# Shaping a minibinder against Alba

The target is the DNA/RNA-binding protein Alba, from Sulfolobales.

Target sequence: MDKKPNEVLVSMKNVEDYALEVITLLNQGAQEVDIKGVGRDIGKAVDVFNMIKDKLGNGVELGSVSIGSESRDKKRLSFILLRVKKVY

Starting binder sequence: SLEELKRKVRAARAKAIPLINKIKRVVEKLEEAGGDSEELDKEFDEVAPQLRVAAREFERAQEELAAYEAS

Predicted complex (target, then binder):
């Protein structure tokens, strides 16, 4: 049983590139994929989720959402974790 | 009933979506301001707990549906 999460950490690639990565993982058998955005990349992570929903419609849905923050080097780092799951 | 639980899950998901998009808007404003705006940090702190509550409600609704389907 594979316990390692399918997680895509959003960074420098384009929104479309991340959406393709997630869709590819789902097509390869993953039942769910986590999209994580940290700090300034939170908005991009939301864009990736919305693009996947636009492309796949009723074939996917939001499985969960988490938002948090942590301190690192005297700075507050916020994050969002968005789970996309297959409907089927 | 199964349909009531499915409707509850859909409603909870629908409540979370606008809050997710509101968080996106707050972060975009913070990035435009260079990430140091006290007012944007306050707006983030006001929205984030709302999203956490909606996320818990969504998780709970999904657990309730899963328990019903398993029974």
């Amino acid at each position: 049983m594979d316990k390692k999460p399918n997680e895509v950490l959003v960074s420098m690639k384009n929104v479309e590139d991340y959406a393709l990565e997630v869709i590819t993982l789902l097509n390869q058998g993953a039942q769910e994929v986590d999209i994580k955005g940290v700090g300034r990349d939170i908005g991009k992570a939301v864009d990736v989720f919305n693009m996947i929903k636009d492309k796949l419609g009723n074939g996917v849905e939001l499985g969960s959402v988490s938002i948090g923050s942590e301190s690192r080097d005297k700075k507050r780092l916020s994050f969002i974790l968005l789970r996309v799951k297959k409907v089927y | 009933s199964l349909e009531e639980l499915k409707r509850k899950v859909r409603a909870a998901r629908a409540k979370a979506i606008p809050l997710i998009n509101k968080i996106k808007r707050v972060v975009e404003k913070l990035e435009e301001a260079g990430g140091d705006s006290e007012e944007l940090d306050k707006e983030f702190d006001e929205v984030a707990p709302q999203l956490r509550v909606a996320a818990r409600e969504f998780e709970r609704a999904q657990e309730e549906l899963a328990a019903y389907e398993a029974s």

All structures here are computer models, and every effect on binding is predicted from them rather than measured.

## The two helices and the hydrophobic patch

What happens when the binder takes Lys24Val, Leu51Tyr and Gln62Glu together? The mutant scores far below the starting design, which remains the parent sequence, the best design so far and the one from which new mutants are made. In the parent, Lys24 forms a salt bridge with the target's Asp47, Leu51 rests on its Val65 and Ile67, and Gln62 hydrogen-bonds to its Lys85 and Gly63 backbone. The mutant cannot be placed reliably on Alba. A lost charge pair or crowding by tyrosine could be responsible, but the effects cannot be separated.

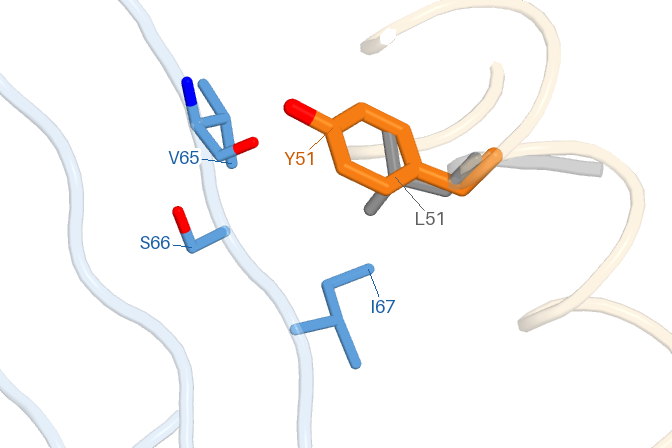
Leu51Tyr is shown with target Val65, Ser66 and Ile67, with the old side chain in gray, the new one in orange and the target's residues in blue. Here and below, any dashes link polar atoms that lie close in one sampled model; some don't hold up in repeat predictions, and the text doesn't count them.

How does Ala16Glu, in the binder's first helix, fare? It gives a much poorer predicted binder. Alanine only grazes target Val65, whereas glutamate lies against it. Meanwhile, binder Arg13 loses its salt bridge to target Glu61, and binder Ile20 loses touch with target Leu62. A longer, charged side chain probably fits badly beside this hydrophobic surface and disturbs its neighbors.

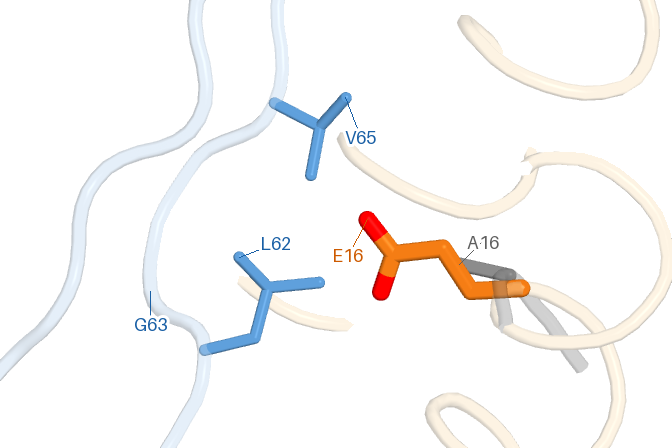
Ala16Glu is shown beside target Leu62, Gly63 and Val65.

What about Ile20Gly, Ala48Val and Arg52Glu? This combination falls far below the parent sequence. The original Ile20 nestles among Alba's Val46, Leu62, Val65 and Leu82. On the binder's second helix, Ala48 and Arg52 meet target Ile67, and the arginine also hydrogen-bonds to its backbone. No dependable arrangement emerges for the mutant complex. Glycine removes a central hydrophobic side chain and tends to destabilize helices, making it a plausible culprit, though either companion could contribute.

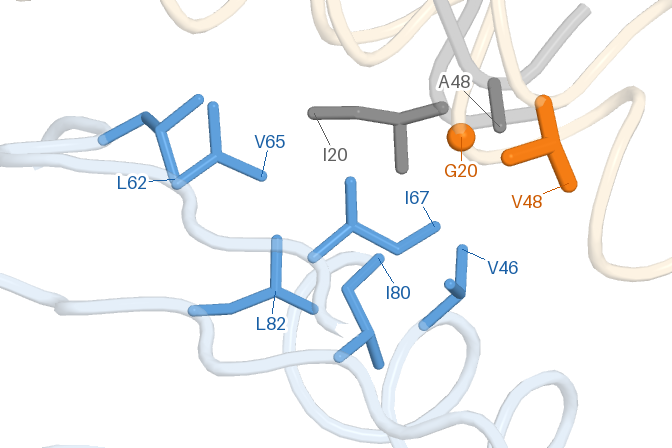
Ile20Gly and Ala48Val appear with target Val46, Leu62, Val65, Ile67, Ile80 and Leu82.

## Along Alba's helix and neighboring strand

Do Asn21Gln and Glu31His, both in the first helix, change the prediction? The mutant scores about level with the parent sequence and is not kept. Glutamine preserves asparagine's hydrogen bond to target Asn50, suggesting that either amide can reach. Binder Glu31 only brushes target Arg40, and histidine finds no lasting partner, so there is little contact to lose.

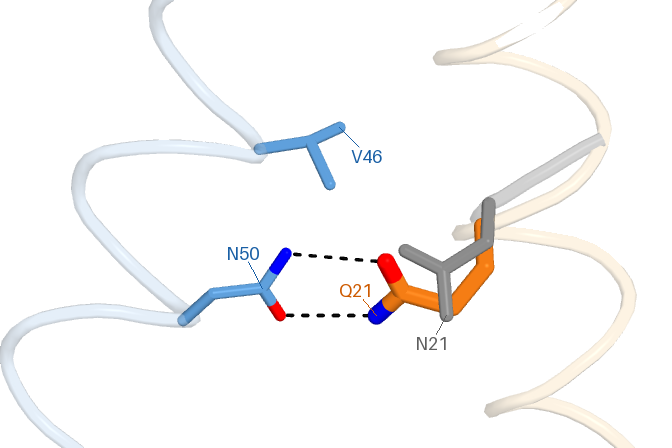
Asn21Gln is shown with target Val46 and Asn50.

And if Asn21Gln comes with Ile23Leu and Val27Thr? Predicted binding is again about the same, so the parent sequence stands. The bond to target Asn50 persists, and binder Leu23 reaches Alba's Ile42 as well as the Ile67 that isoleucine touches. At binder position 27, threonine keeps valine's contact with target Ile42, gives up target Arg40 and hydrogen-bonds to the backbone of target Gly43. These modest exchanges may each matter little, or they may cancel.

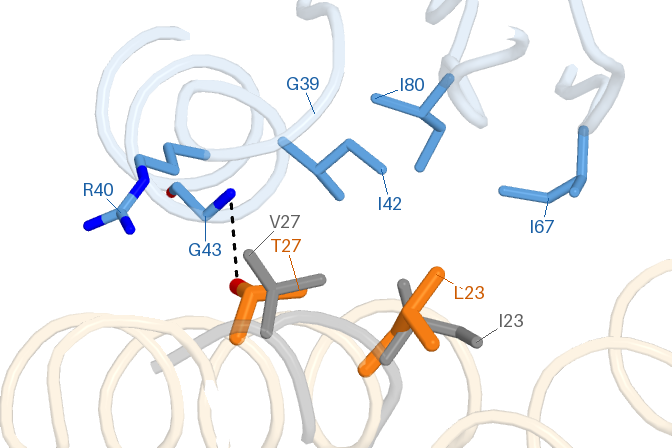
Val27Thr and Ile23Leu appear among target Gly39, Arg40, Ile42, Gly43, Ile67 and Ile80.

What does Ile17Leu do in the first helix? It leaves the prediction essentially unchanged and is not adopted. Isoleucine touches target Leu62, while leucine spans both Leu62 and Phe49. Elsewhere, binder Asp45 loses its salt bridge to target Arg76, and the wider hydrophobic contact brings no net benefit.

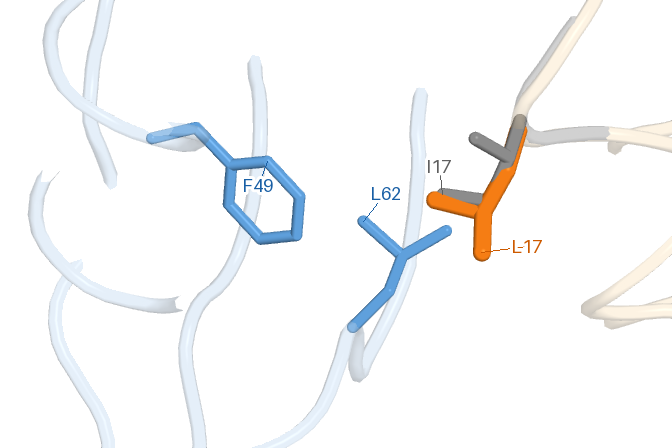
Ile17Leu is shown with target Phe49 and Leu62.

How does the second helix respond to Ala55Ser? The mutant scores on a par with the parent sequence, so alanine stays. Both side chains sit against target Val65, and serine adds a hydrogen bond to its backbone. That bond may only repay the cost of taking a hydroxyl group out of water.

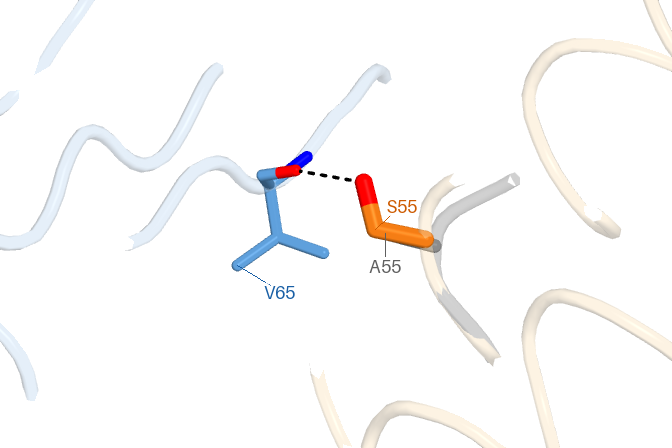
Ala55Ser is shown next to target Val65.

## Toward the ends of the first helix

What follows from pairing Glu31Val with Glu32Ala? The result is a better predicted binder, and it becomes the parent sequence. Binder Val31 settles against target Arg40, which glutamate hardly reaches, although binder Val27 now loses contact with that arginine. Position 32 has no persistent contact before or after. Valine may suit the nonpolar stem of the arginine side chain, but alanine's preference for helices or the removal of negative charge could also help.

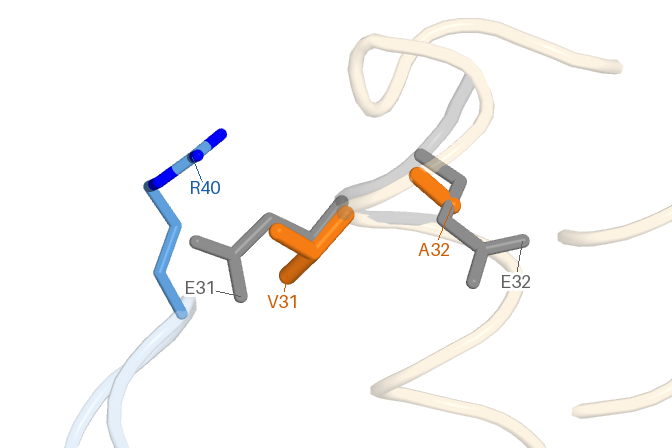
Glu31Val and Glu32Ala are shown with target Arg40.

Does shortening an acidic side chain with Glu28Asp matter? The mutant scores above the parent sequence, and the replacement is carried forward. Binder Glu28 holds its negative charge near target Asp47, whereas aspartate in this model merely skims target Gly43. Reduced repulsion is a reasonable, though tentative, explanation.

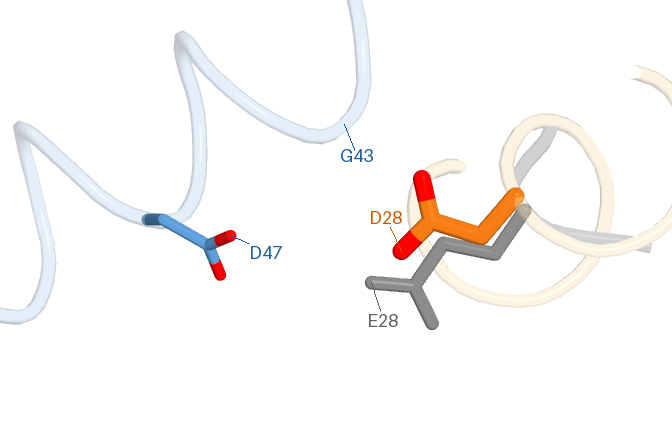
Glu28Asp appears with target Gly43 and Asp47.

How does Ile17Leu behave in this updated parent sequence? It once more makes no clear difference to predicted binding and is left out. Leucine again adds target Phe49 to the existing contact with target Leu62, which alone appears insufficient to improve the design.

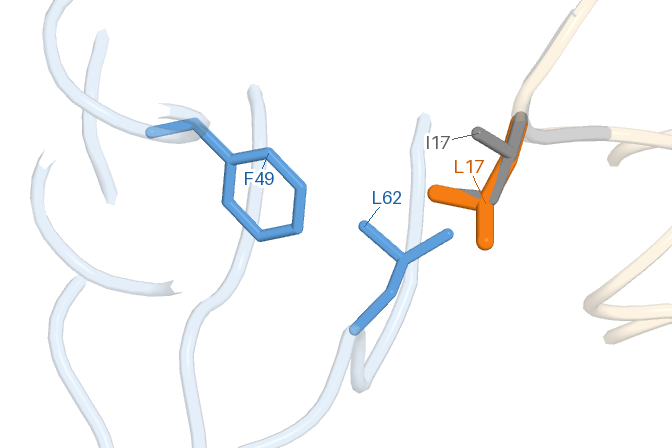
Ile17Leu is drawn beside target Phe49 and Leu62.

What is the effect of Arg13Phe, one helical turn away? It makes a far poorer predicted binder. Arginine lies along target Glu61 and Leu62, forming a salt bridge with the first and a hydrogen bond to the backbone of the second. Phenylalanine retains only nonpolar contact with Leu62. Binder Ile17 shifts from target Leu62 to Phe49, and binder Ile20 also lets go of Leu62. Arginine's polar bonds seem to hold this end in place, despite its closeness to the positive charge of target Lys85.

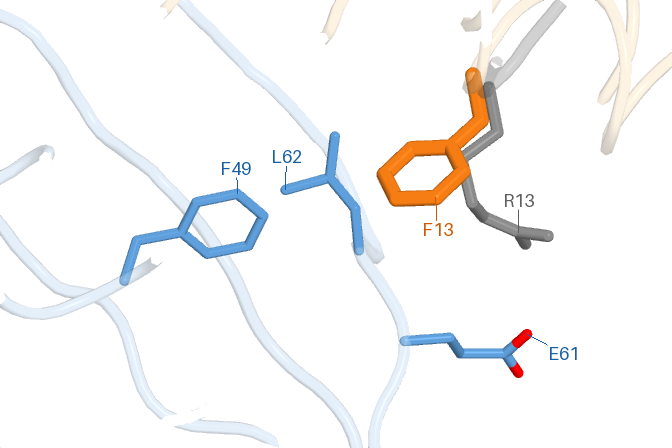
Arg13Phe is shown with target Phe49, Glu61 and Leu62.

## Around Alba's Ile67 and Arg40

Where do Ile23Val, Val31Asp and Glu38Pro leave the design? It scores roughly even with the parent sequence, which is retained. The smaller Val23 still reaches target Ile67. Binder Asp31 stays against target Arg40 and adds a salt bridge, so valine is not the only way to engage that residue. Position 38, in the binder's second helix, has no stable contact with Alba in either form. Gains and costs could be masking one another.

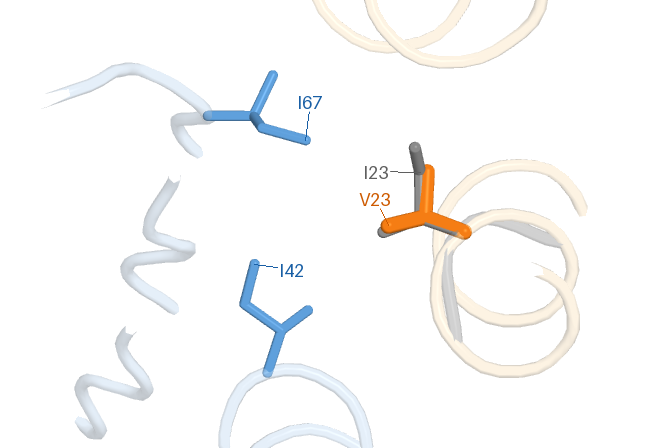
Ile23Val is shown with target Ile42 and Ile67.

What if Ile17Leu and Ile23Val are combined with Glu69Leu? This mutant is a better predicted binder, and all three replacements enter the parent sequence. Leu17 adds target Phe49 to its contact with Leu62, Val23 keeps target Ile67, and binder position 69 has no regular partner on Alba before or after.

Other contacts shift too. The backbone of Gly35, in the binder's loop, now hydrogen-bonds to target Arg40, and binder Leu40 leans on target Gly39 and Arg40. Binder Arg52 stops resting against target Ile67 but keeps its backbone hydrogen bond. A small change in how the binder sits may explain the gain. No single replacement can take the credit, especially as Ile17Leu alone is neutral.

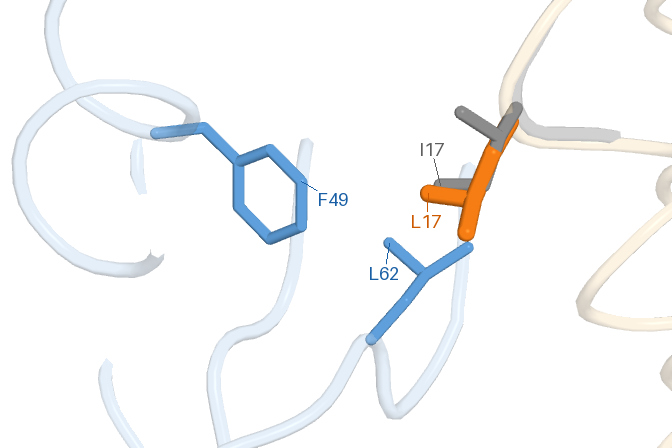
Ile17Leu appears alongside target Phe49 and Leu62.

What comes of Val23Thr with Leu51Val? The prediction hardly moves, and neither replacement is kept. Where valine sits against target Ile67, threonine makes only glancing contact with Alba's Ile42, Ile67 and Ile80. Binder Val51 meets target Val65 and Ile67 just as leucine does. This part of the interface seems to tolerate modest changes in size and polarity.

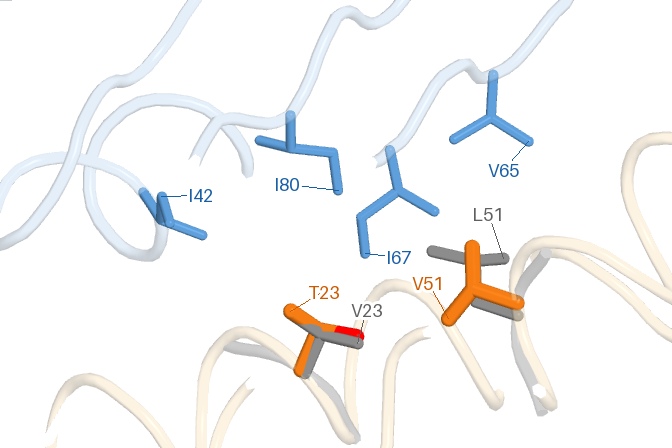
Leu51Val and Val23Thr are shown with target Ile42, Val65, Ile67 and Ile80.

## The salt bridges and the strand edge

How does Lys24Asn, in the first helix, compare with the parent sequence? It scores far below it. Both side chains lie against target Gly43 and Val46, but lysine's salt bridge with target Asp47 becomes a hydrogen bond from a neutral amide. Because this replacement is made alone, it points to the value of a long, positively charged side chain here.

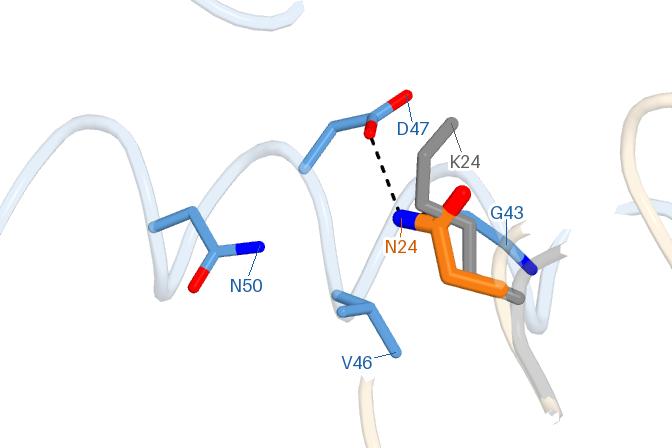
Lys24Asn is shown with target Gly43, Val46, Asp47 and Asn50.

What does lengthening an acidic side chain with Asp41Glu do on the second helix? It yields a poorer predicted binder. Aspartate already forms a salt bridge with target Arg76 and a hydrogen bond with target Ser78. Glutamate keeps both, presses against Ser78 and bonds to its backbone as well. Elsewhere, binder Val27 regains target Arg40, while binder Phe44 loses target Gly68. The contacts do not readily explain the decline, though the longer side chain may nudge Phe44 out of place.

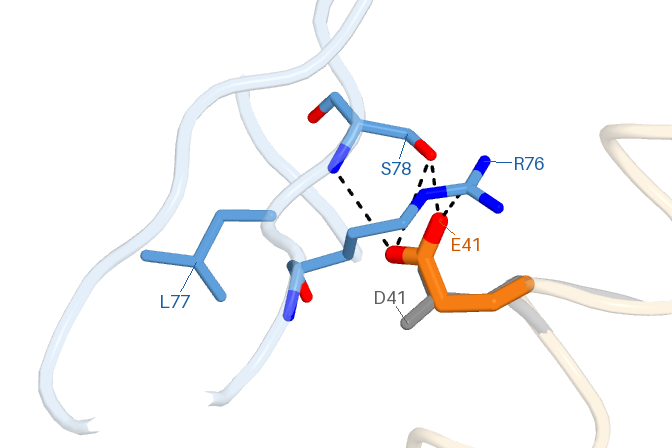
Asp41Glu appears with target Arg76, Leu77 and Ser78.

How do Asp45Lys, Arg52Lys and Phe58Asp fare together on the same helix? The mutant is a much poorer predicted binder than the parent sequence. At binder position 45, a salt bridge with target Arg76 gives way to neighboring positive charges. Lys52 preserves the hydrogen bond to the backbone of target Ile67 and also lies against that residue. Binder Phe58 covers Alba's Leu62, Gly63 and Ser64, whereas aspartate scarcely reaches Leu62. Binder Leu40 also loses target Arg40. Charge repulsion and the missing aromatic ring are both likely costs, in unknown proportions.

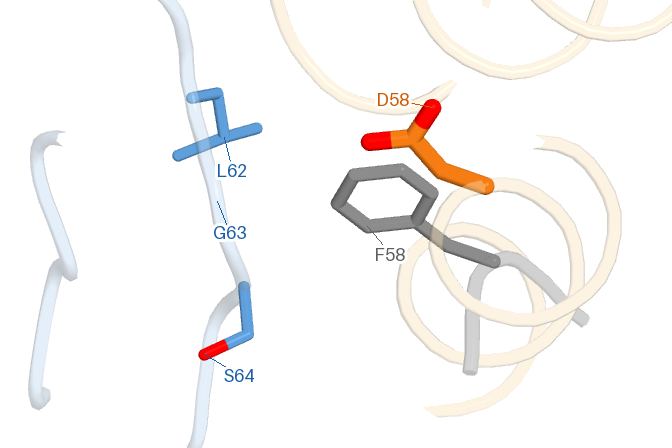
Phe58Asp is shown with target Leu62, Gly63 and Ser64.

## The whole interface

The best design carries Ile17Leu, Ile23Val, Glu28Asp, Glu31Val, Glu32Ala and Glu69Leu. It is a far better predicted binder than the starting design, and its interface is modelled with confidence.

Final binder sequence: SLEELKRKVRAARAKALPLINKVKRVVDKLVAAGGDSEELDKEFDEVAPQLRVAAREFERAQEELAAYLAS

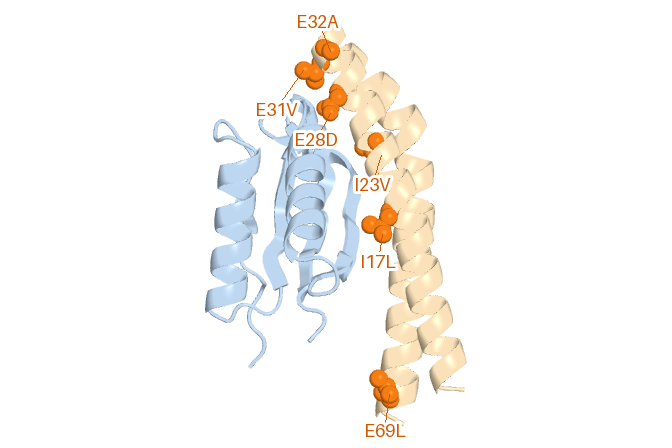
The final complex is shown with Alba in pale blue, the binder in pale orange and the side chains that differ from the start as orange spheres.

The predictions favor a binder that covers Alba's hydrophobic patch with nonpolar side chains. Binder Ile20 sits at the center, supported by Leu17, Val23, Phe44, Ala48, Leu51 and Phe58. The evidence for a bulky aliphatic residue at 20 and an aromatic one at 58 comes only from their contacts and from combined replacements. Binder positions 17, 21, 23, 27, 51 and 55 accept modest changes in the combinations tried.

Around that patch, the models prefer complementary charges. The clearest cases are binder Arg13 facing target Glu61 and binder Lys24 facing target Asp47. Binder Asp41 and Asp45 both pair with target Arg76. Aspartate scores above glutamate at binder positions 41 and 28, although Asp28 lies near target Asp47 in the final model, so any relief of repulsion is probably partial. Near target Arg40, binder Val31 and Ala32 are favored as a pair.

The predictions argue against putting glutamate in place of the binder's small Ala16, removing its positive charges at 13 or 24 and, less certainly, setting a positive charge opposite target Arg76. They also caution against judging by added contacts alone, since several mutants gain a hydrogen bond or salt bridge without becoming better predicted binders.